# Minibinder variants against a Bacillota acyl-CoA thioesterase

The target was an acyl-CoA thioesterase from Bacillota, a member of the enzyme family that hydrolyses acyl-CoA thioesters. Its binding site consisted of an accessible β-strand, the loops around it and a neighbouring helix.

Target sequence: MKKATNSTPPTKTSAFLPNQVTFRVRYAETDAMGVVHHSRYLPWMELGRTEFLRQIGFSYRQCEEDGYFFPLIETSCRYHSPAKYDDLVTVETIIKDIRPPYIEFSYKITRETDGLLLVTGETKQVCINKEGALRREPLRRMEKLFRNFEKI

Starting 64-residue minibinder: GPARAEEVYEMPFRSLAEALALVEAKADSFFAKYPQDDYEVEFTVKFDFGEKIAAIRMIAKRKN

Folding the sequences together gives this model.
């Protein structure tokens, strides 16, 4: 199974699993010592969940155009070892639970060259409309797409 | 440094962007005290949009 689309710079040097994104850490993502700042891991997790959902047929952008939004209400991270400039890293994203209007993901971020565990994390999002009212239908649709994907 | 440290904050915010910035500032201060070379660090953040409170819990444990 292959990635459907890339809007960021992932590489094709590792597994072609739909729930994984692999990329080279860039200088701009690091401090003067070449160490990735702790705040960069949340965007990496966002990249992972966005790309995974895209591969199962679900687009955050399309939902936003339809008036639905997915703010984070919880996030947690455990920082085991920092990533560094020019590391080849993989973000593995798992849908932990879909309970409309809520969705939870977990993440595992590793360095490809030696398998070192860098960061683990979890996020929880809620689906709302423009008025802030909870909405369940986009996640019911996501759940159907995910179940169809799992059959492959 | 200590074998284990924990800091907990509840911070009012006016917008999600402000909430994220407040959390980042607390995390920056925490990592400066408990560097990743010496510590495994965990943080958990919850956003209460009704009360407009961002809660962060940060834990550092010294590596063996």
């Amino acid at each position: 199974m292959k990635k459907a689309t890339n809007s960021t710079p992932p590489t094709k040097t590792s597994a072609f699993l739909p729930n994984q994104v692999t990329f080279r850490v860039r200088y701009a993502e690091t401090d003067a010592m070449g160490v990735v700042h702790h705040s960069r891991y949340l965007p990496w997790m966002e990249l992972g969940r966005t790309e995974f959902l895209r591969q199962i047929g679900f687009s955050y952008r399309q939902c936003e155009e339809d008036g639905y939004f997915f703010p984070l209400i919880e996030t947690s991270c455990r920082y085991h070892s920092p990533a560094k400039y020019d590391d080849l890293v993989t973000v593995e994203t798992i849908i932990k639970d879909i309970r409309p209007p809520y969705i939870e993901f977990s993440y595992k971020i590793t360095r490809e060259t030696d398998g070192l565990l860098l960061v683990t994390g979890e996020t929880k999002q809620v689906c709302i409309n423009k008025e802030g009212a909870l909405r369940r239908e986009p996640l019911r649709r996501m759940e159907k797409l995910f179940r169809n994907f799992e059959k492959i | 440094g200590p074998a284990r440290a924990e800091e907990v904050y509840e911070m009012p915010f006016r917008s999600l962007a402000e909430a994220l910035a407040l959390v980042e500032a607390k995390a920056d201060s925490f990592f400066a005290k408990y560097p990743q070379d010496d510590y495994e660090v965990e943080f958990t953040v919850k956003f209460d949009f009704g009360e407009k409170i961002a809660a962060i819990r940060m834990i550092a444990k010294r590596k063996n």

In the starting model, the binder's second strand paired with the target strand running from Ile73 to Tyr79, while its first helix lay against target His37, His38 and Ser39. All structures and changes in binding described here came from computation, not experiment. Each trial was compared with the parent, meaning the best design up to that point.

## Trial 1: p.Phe47Ile

Predicted binding was weaker with p.Phe47Ile. Binder Phe47, at one end of the paired strand, had formed a backbone hydrogen bond with target Ile73 and rested its ring against that residue. Isoleucine preserved the bond but lost the packing, which may have mattered in this particular parent. The starting design was retained.

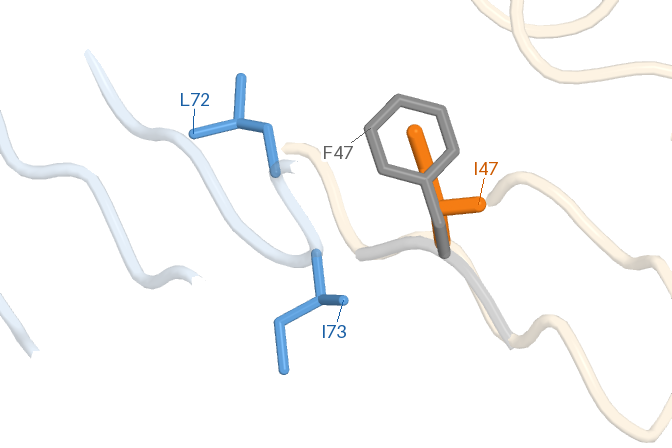
Binder mutation p.Phe47Ile, with the old side chain in gray, the new one in orange, and target Leu72 and Ile73 in blue. In every panel, a dashed line is a polar contact in that particular model; the text counts only contacts that most of the models share.

## Trial 2: p.Glu42Met + p.Phe43Val

Combining p.Glu42Met + p.Phe43Val produced a large predicted gain. Binder Glu42 had formed a salt bridge with target Arg78, whereas methionine only grazed target Ser76, Cys77 and Arg78. Binder Val43 kept both roles of the phenylalanine, bonding to the backbone of target Cys77 and leaning on Tyr79. Nearby, binder Thr44 gained a hydrogen bond to target Ser76, and binder Val45 lost its packing against target Thr75.

A compact, β-branched valine suits a strand and may have let the two chains settle together, although this trial alone could not separate the mutations. Both were carried forward.

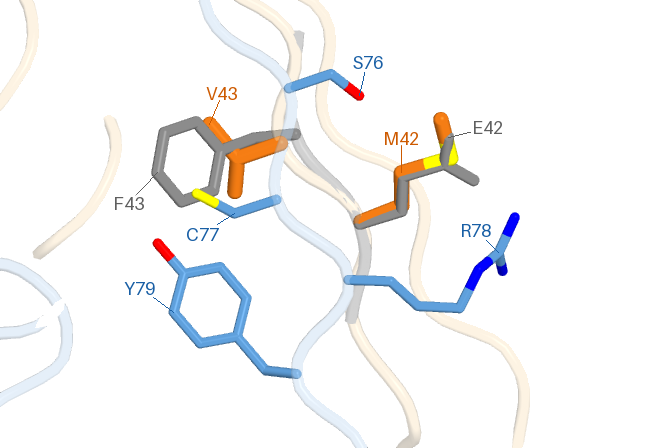
Binder mutations p.Glu42Met + p.Phe43Val beside target Ser76, Cys77, Arg78 and Tyr79.

## Trial 3: p.Phe31Trp

The p.Phe31Trp variant ranked worse and was set aside. From the binder's first helix, either aromatic side chain reached target His38 and Tyr79. The variant even added contacts, between binder Glu24 and target His37 and Ser39, and through a salt bridge from binder Glu40 to target Arg78. The contacts therefore did not explain the loss; perhaps the larger indole fitted less comfortably.

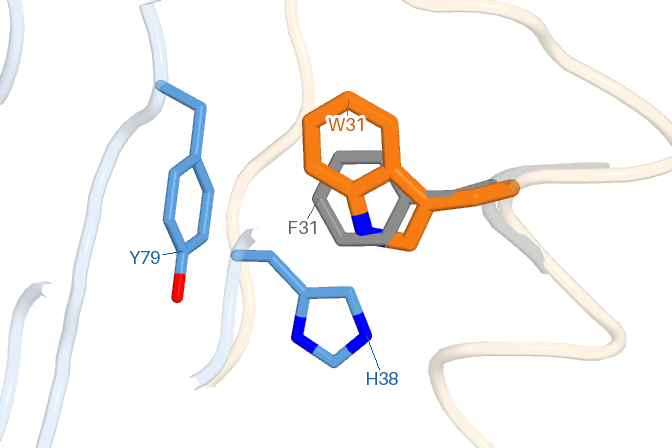
Binder mutation p.Phe31Trp with target His38 and Tyr79.

## Trial 4: p.Thr44Lys

Computed binding hardly moved with p.Thr44Lys. Binder Thr44 had nestled against target Ser76 and hydrogen-bonded to it, while lysine made only glancing contact with target Thr75 and Ser76. Binder Glu24 also came to rest against target Ser39. The threonine's hydrogen bond appeared dispensable, but the parent stayed as it was.

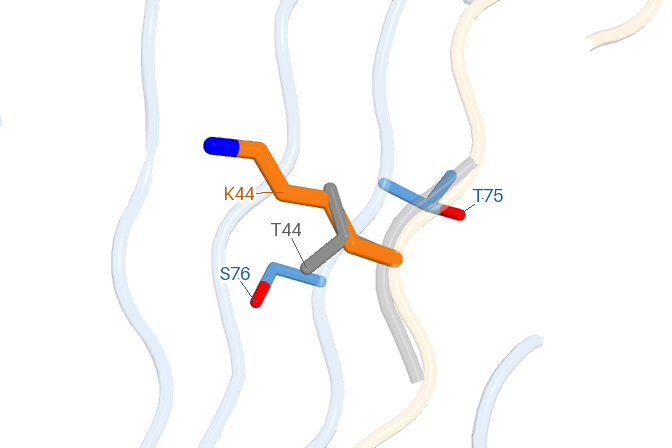
Binder mutation p.Thr44Lys near target Thr75 and Ser76.

## Trial 5: p.Val41Tyr

The mutation p.Val41Tyr was expected to reduce affinity and was not kept. Like valine, the tyrosine on the binder strand met target Tyr79 through both backbone bonding and packing. However, binder Glu40 and Lys63 lost their hydrogen bonds to target His80, and Glu40 no longer lay against target Arg78. The bulky ring may have unsettled this end of the interface, despite new contacts from binder Glu24 to target His37 and Ser39.

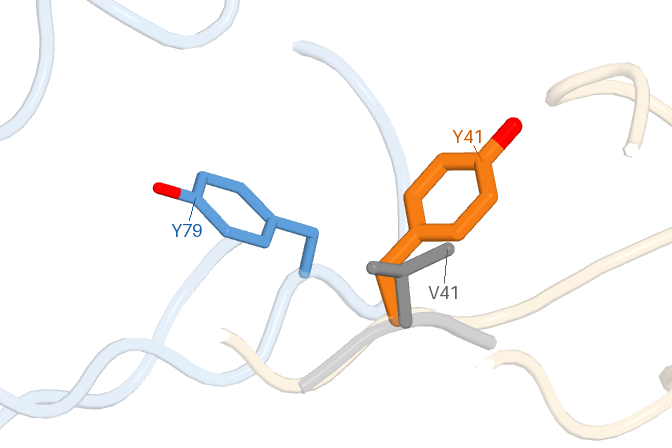
Binder mutation p.Val41Tyr next to target Tyr79.

## Trial 6: p.Thr44Lys + p.Lys46Leu

The pair p.Thr44Lys + p.Lys46Leu ranked about level with the parent. Binder Lys44 again gave up the hydrogen bond and close contact with target Ser76. Farther along the binder strand, Leu46 sat against target Glu74 as lysine had, suggesting that this contact did not need a positive charge. Neither mutation was adopted.

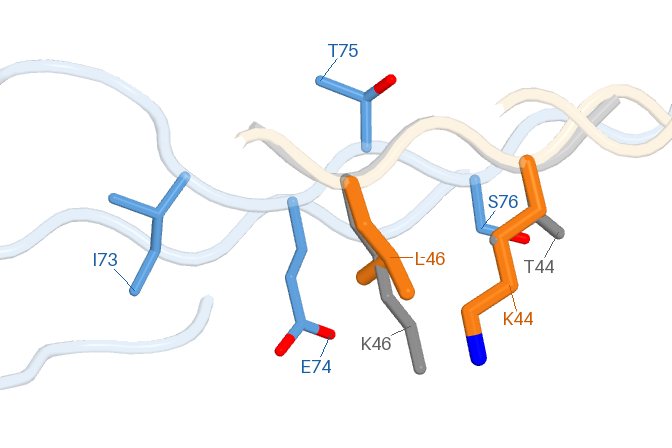
Binder mutations p.Thr44Lys + p.Lys46Leu along target Ile73, Glu74, Thr75 and Ser76.

## Trial 7: p.Ala27Leu + p.Tyr39Met

With p.Ala27Leu + p.Tyr39Met, computed binding went down sharply. In the binder helix, Leu27 pressed against target His38, which alanine had scarcely reached. Binder position 39, early in the second strand, had only marginal contact with target Tyr79 before and after. Binder Thr44 also lost its hold on target Ser76.

That last change had been tolerated in other variants, so the contacts offered no clear explanation. Crowding by leucine or loss of the tyrosine's support within the binder were both possible. The pair was dropped.

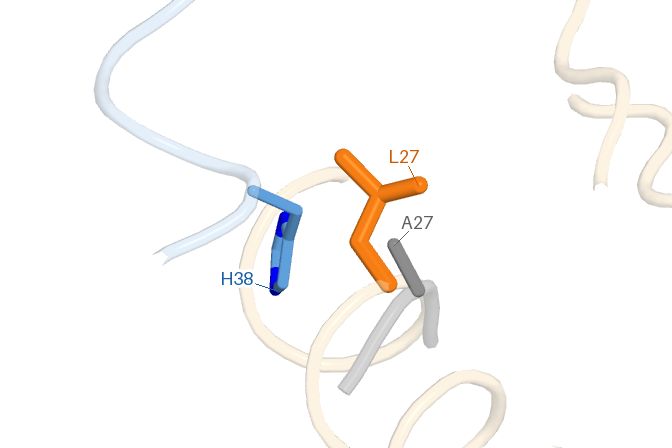
Binder mutation p.Ala27Leu beside target His38.

## Trial 8: p.Phe47Ile

On the parent carrying Met42 and Val43, p.Phe47Ile left predicted binding essentially unchanged. Isoleucine again kept the backbone bond to target Ile73 without the side-chain packing. Elsewhere, binder Gln36 gained a hydrogen bond to the backbone of target Val36, and binder Glu40 lost its packing with target Arg78. The cost of removing the ring seemed to depend on the surrounding sequence. Phe47 remained in the binder.

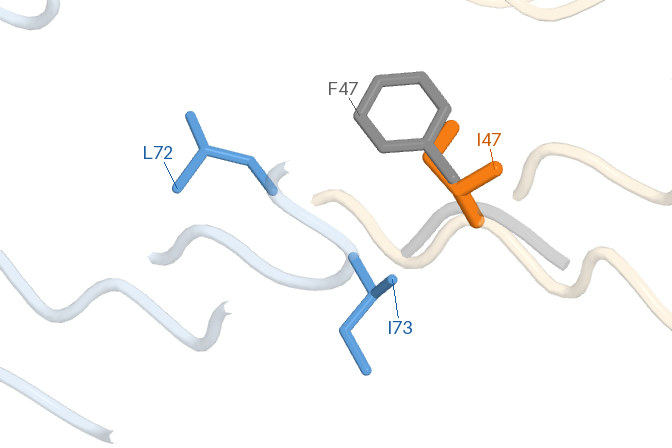
Binder mutation p.Phe47Ile with target Leu72 and Ile73.

## Trial 9: p.Ala27Ser + p.Val41Gly

Introducing p.Ala27Ser + p.Val41Gly led to a predicted loss. Binder Ser27 contacted target His38 and hydrogen-bonded to it, while binder Asp28 lost its own bond to that histidine. Binder Gly41 maintained backbone pairing with target Tyr79 but had no side chain to lay against it, and binder Gln36 came away from target Pro82.

Glycine's flexibility and poor strand propensity made it a plausible cause, though the serine could not be excluded. Neither went forward.

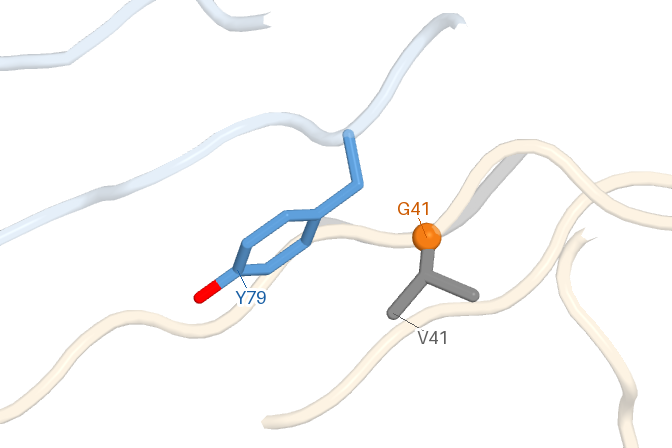
Binder mutation p.Val41Gly near target Tyr79.

## Trial 10: p.Ala27Lys

Predicted binding was stronger with p.Ala27Lys, and this variant became the parent. The long lysine reached from the binder helix to lie against target His38, where alanine had made little contact. Binder Gln36 gained a hydrogen bond to the backbone of target Val36. Meanwhile, binder Asp28 lost its bond to target His37, and binder Thr44 its packing against target Ser76.

Lysine may have suited this spot because its flexible hydrocarbon stem could cover the histidine while its charged tip stayed in water.

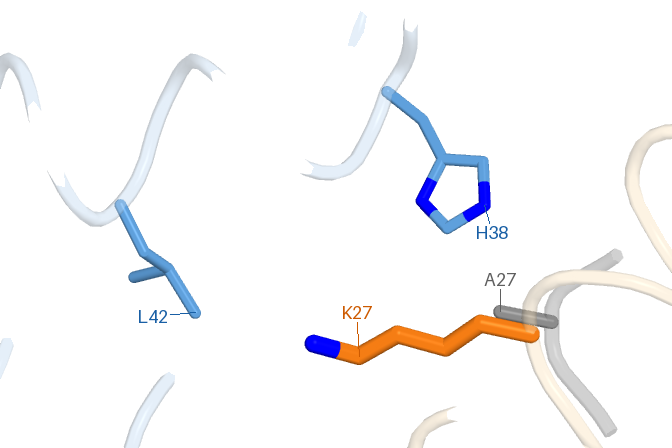
Binder mutation p.Ala27Lys with target His38 and Leu42.

## Trial 11: p.Leu20Tyr

The mutation p.Leu20Tyr made no appreciable difference to computed binding. Leu20, in the binder's first helix, had no persistent target contact. Tyrosine reached far enough to hydrogen-bond with the backbone of target Leu72, and binder Leu16 met target Pro71. A new hydrogen bond often just replaces one with water, which might explain the flat result. The parent kept leucine.

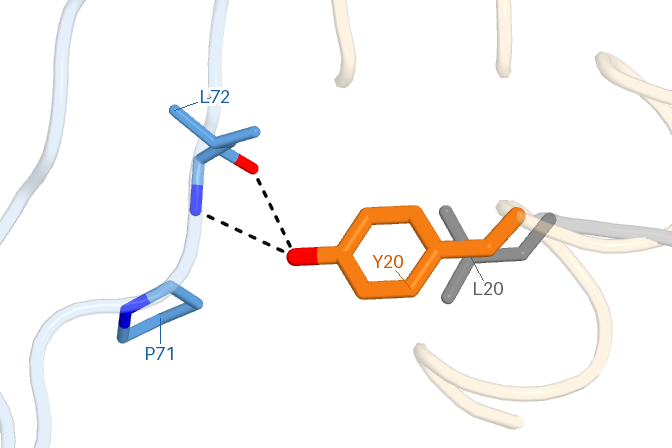
Binder mutation p.Leu20Tyr beside target Pro71 and Leu72.

## Trial 12: p.Phe49Leu

The p.Phe49Leu variant ranked alongside the parent and did not replace it. From the binder loop following the paired strand, leucine covered target Ile73 as phenylalanine had. This hydrophobic contact apparently did not require an aromatic ring.

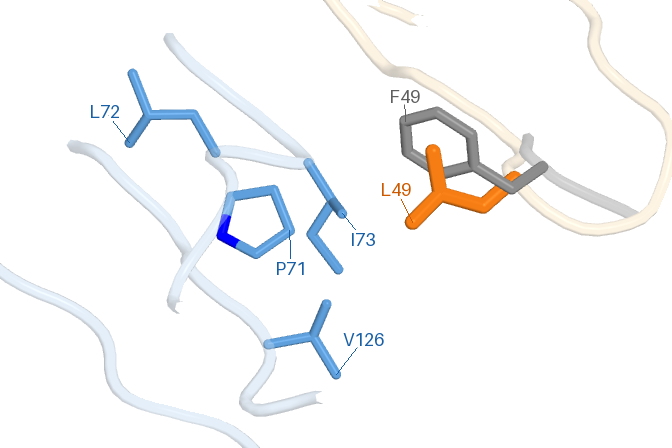
Binder mutation p.Phe49Leu among target Pro71, Leu72, Ile73 and Val126.

## Trial 13: p.Lys27Met + p.Lys63Leu

Together, p.Lys27Met + p.Lys63Leu were expected to reduce affinity. Binder Met27 still lay against target His38. Near the binder's C-terminus, Leu63 lost the hydrogen bond that lysine had donated to the backbone of target His80, while binder Glu40 gained a salt bridge to target Arg78.

Each mutation removed a positive charge, and either the missing hydrogen bond or the less polar helix surface could have been responsible. Both lysines were retained.

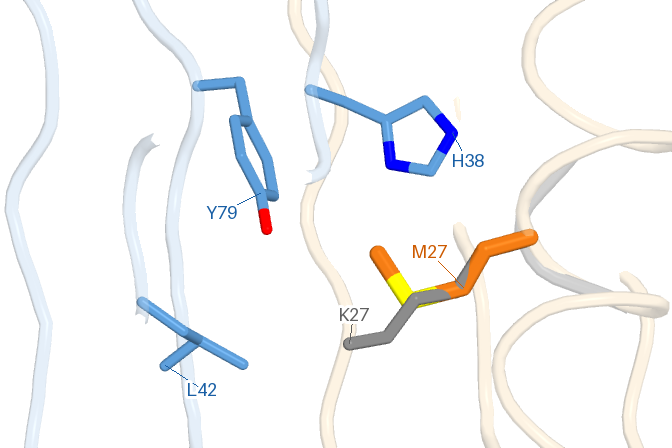
Binder mutation p.Lys27Met with target His38, Leu42 and Tyr79.

## Trial 14: p.Met42Glu

The reversion p.Met42Glu was neutral for predicted binding. In this parent, binder Met42 rested along target Arg78; glutamate did likewise and restored the salt bridge. Exposed ion pairs often repay little more than their cost of desolvation.

The result pointed to p.Phe43Val as the likelier source of the predicted gain in trial 2, although the binder now also carried Lys27. Methionine stayed.

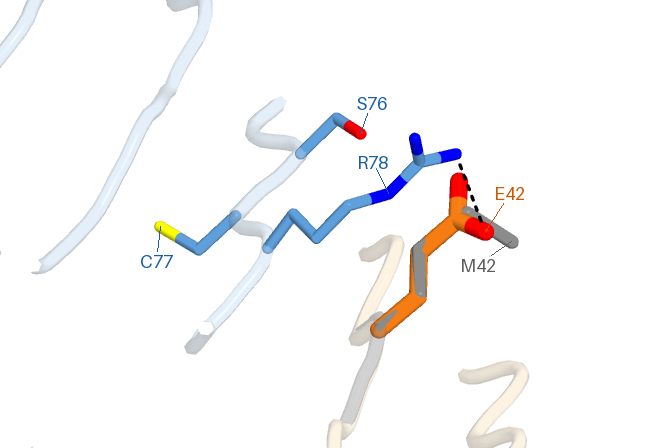
Binder mutation p.Met42Glu opposite target Ser76, Cys77 and Arg78.

## Trial 15: p.Phe47Ile

Applied to the parent containing Lys27, p.Phe47Ile gave about the same computed binding. The side-chain contact with target Ile73 disappeared while the backbone bond held, so strand pairing seemed sufficient here in this background. The mutation was not taken up.

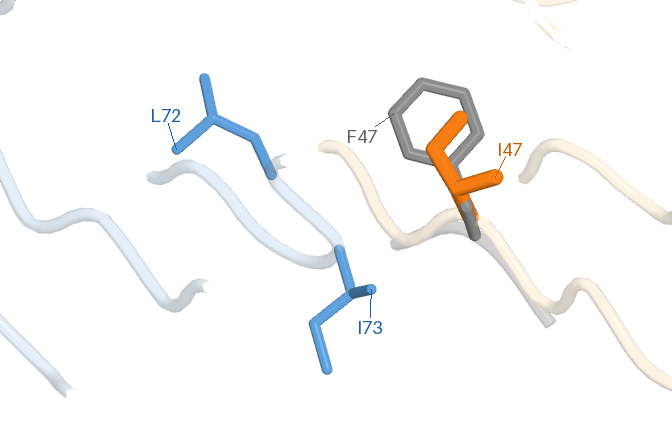
Binder mutation p.Phe47Ile next to target Leu72 and Ile73.

## Trial 16: p.Lys63Gln

Expected affinity held steady with p.Lys63Gln, leaving the parent in place. Glutamine in this binder loop preserved the hydrogen bond to the backbone of target His80. Its neutral amide is also a donor, which suggested that lysine's charge was unnecessary here.

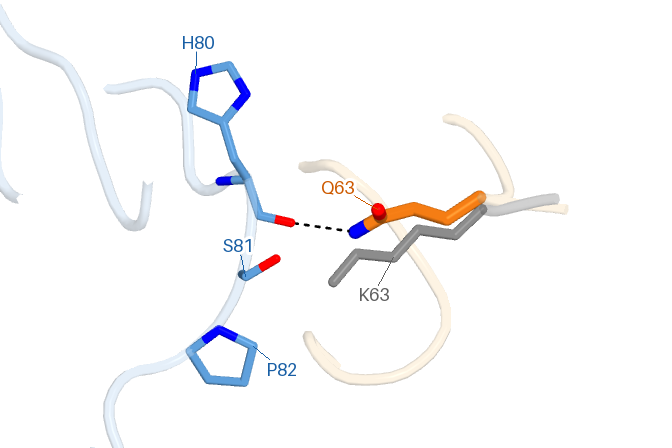
Binder mutation p.Lys63Gln near target His80, Ser81 and Pro82.

## Trial 17: p.Thr44Lys + p.Phe47Ile

The combination p.Thr44Lys + p.Phe47Ile brought neither a predicted gain nor a loss. Binder Lys44 traded the hydrogen bond to target Ser76 for packing, and binder Ile47 kept only the backbone bond to target Ile73. This stretch of strand thus appeared to tolerate both side-chain changes at once. Neither was carried forward.

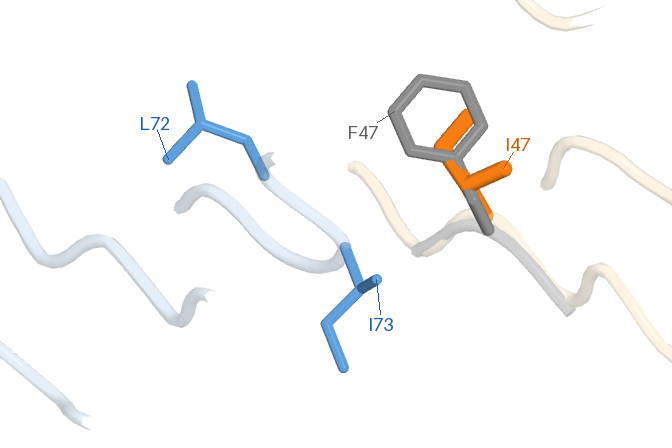
Binder mutation p.Phe47Ile alongside target Leu72 and Ile73.

## Trial 18: p.Val41Ile

With p.Val41Ile, the design ranked much like the parent, which was kept. Isoleucine preserved backbone bonding and packing with target Tyr79, although binder Gln36 lost its bond to target Val36. Unlike tyrosine or glycine, isoleucine shares valine's β-branched aliphatic shape, probably the reason it was accommodated.

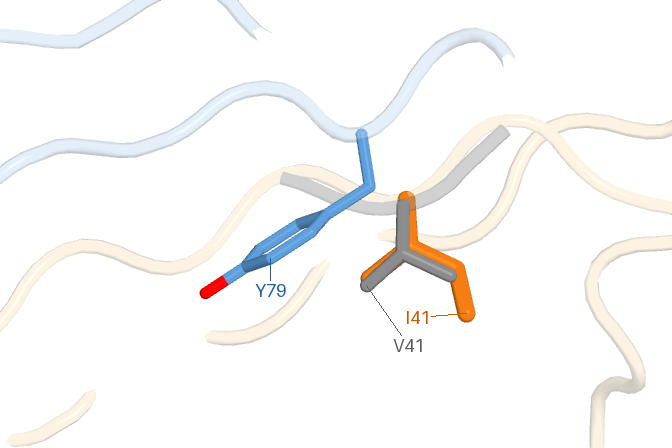
Binder mutation p.Val41Ile beside target Tyr79.

## Trial 19: p.Phe49Ile

Predicted binding after p.Phe49Ile was similar to the parent's. Binder Ile49 stayed against target Ile73, as leucine and phenylalanine had, consistent with a loop position that accepted several hydrophobic shapes. The parent was unchanged.

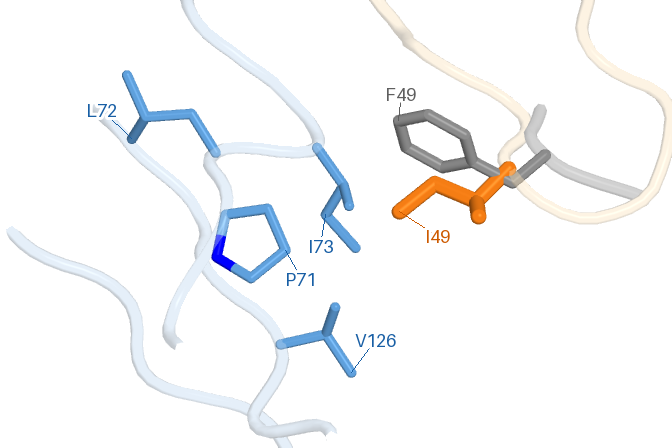
Binder mutation p.Phe49Ile with target Pro71, Leu72, Ile73 and Val126.

## The overall best: p.Ala27Lys + p.Glu42Met + p.Phe43Val

The variant from trial 10 was the best of the series. It ranked far better than the starting design, and its interface was predicted with confidence.

Final sequence: GPARAEEVYEMPFRSLAEALALVEAKKDSFFAKYPQDDYEVMVTVKFDFGEKIAAIRMIAKRKN

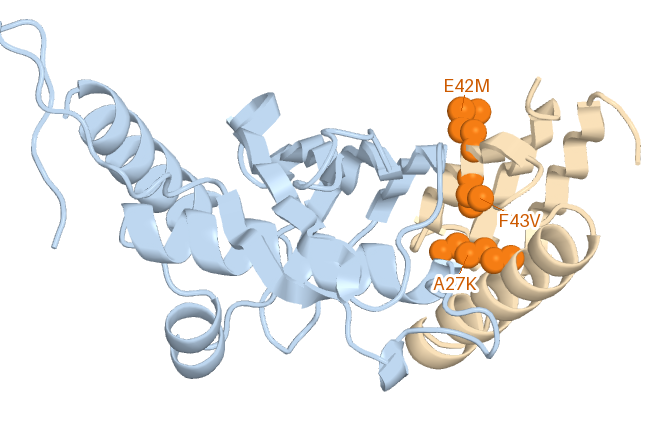
The whole final complex, with the target in pale blue, the binder in pale orange and side chains differing from the start as orange spheres.

## What the predictions favored for this target

The foundation was backbone pairing of binder positions 41, 43, 45 and 47 with target Tyr79, Cys77, Thr75 and Ile73, respectively. Side-chain choice mattered most around target Tyr79 and His38. There, the predictions favored valine or isoleucine at binder position 41, probably valine at 43, phenylalanine at 31 and lysine at 27, with binder Asp28 hydrogen-bonding to the histidine.

Other binder positions were more permissive. Position 42 accepted methionine or glutamate, 44 threonine or lysine, and 49 any of the hydrophobic residues tried. Either lysine or glutamine at 63 supplied a donor for the backbone of target His80. Phenylalanine was the safer choice at binder position 47, since isoleucine matched it only in the later parents.

The predictions argued against larger aromatics at binder positions 31 and 41. They also disfavored the binder pairs Leu27 with Met39, Ser27 with Gly41, and Met27 with Leu63, without showing which member of each was responsible. Overall, they favored a paired strand with compact side chains beside target Tyr79, and extra contacts alone did not ensure stronger predicted binding.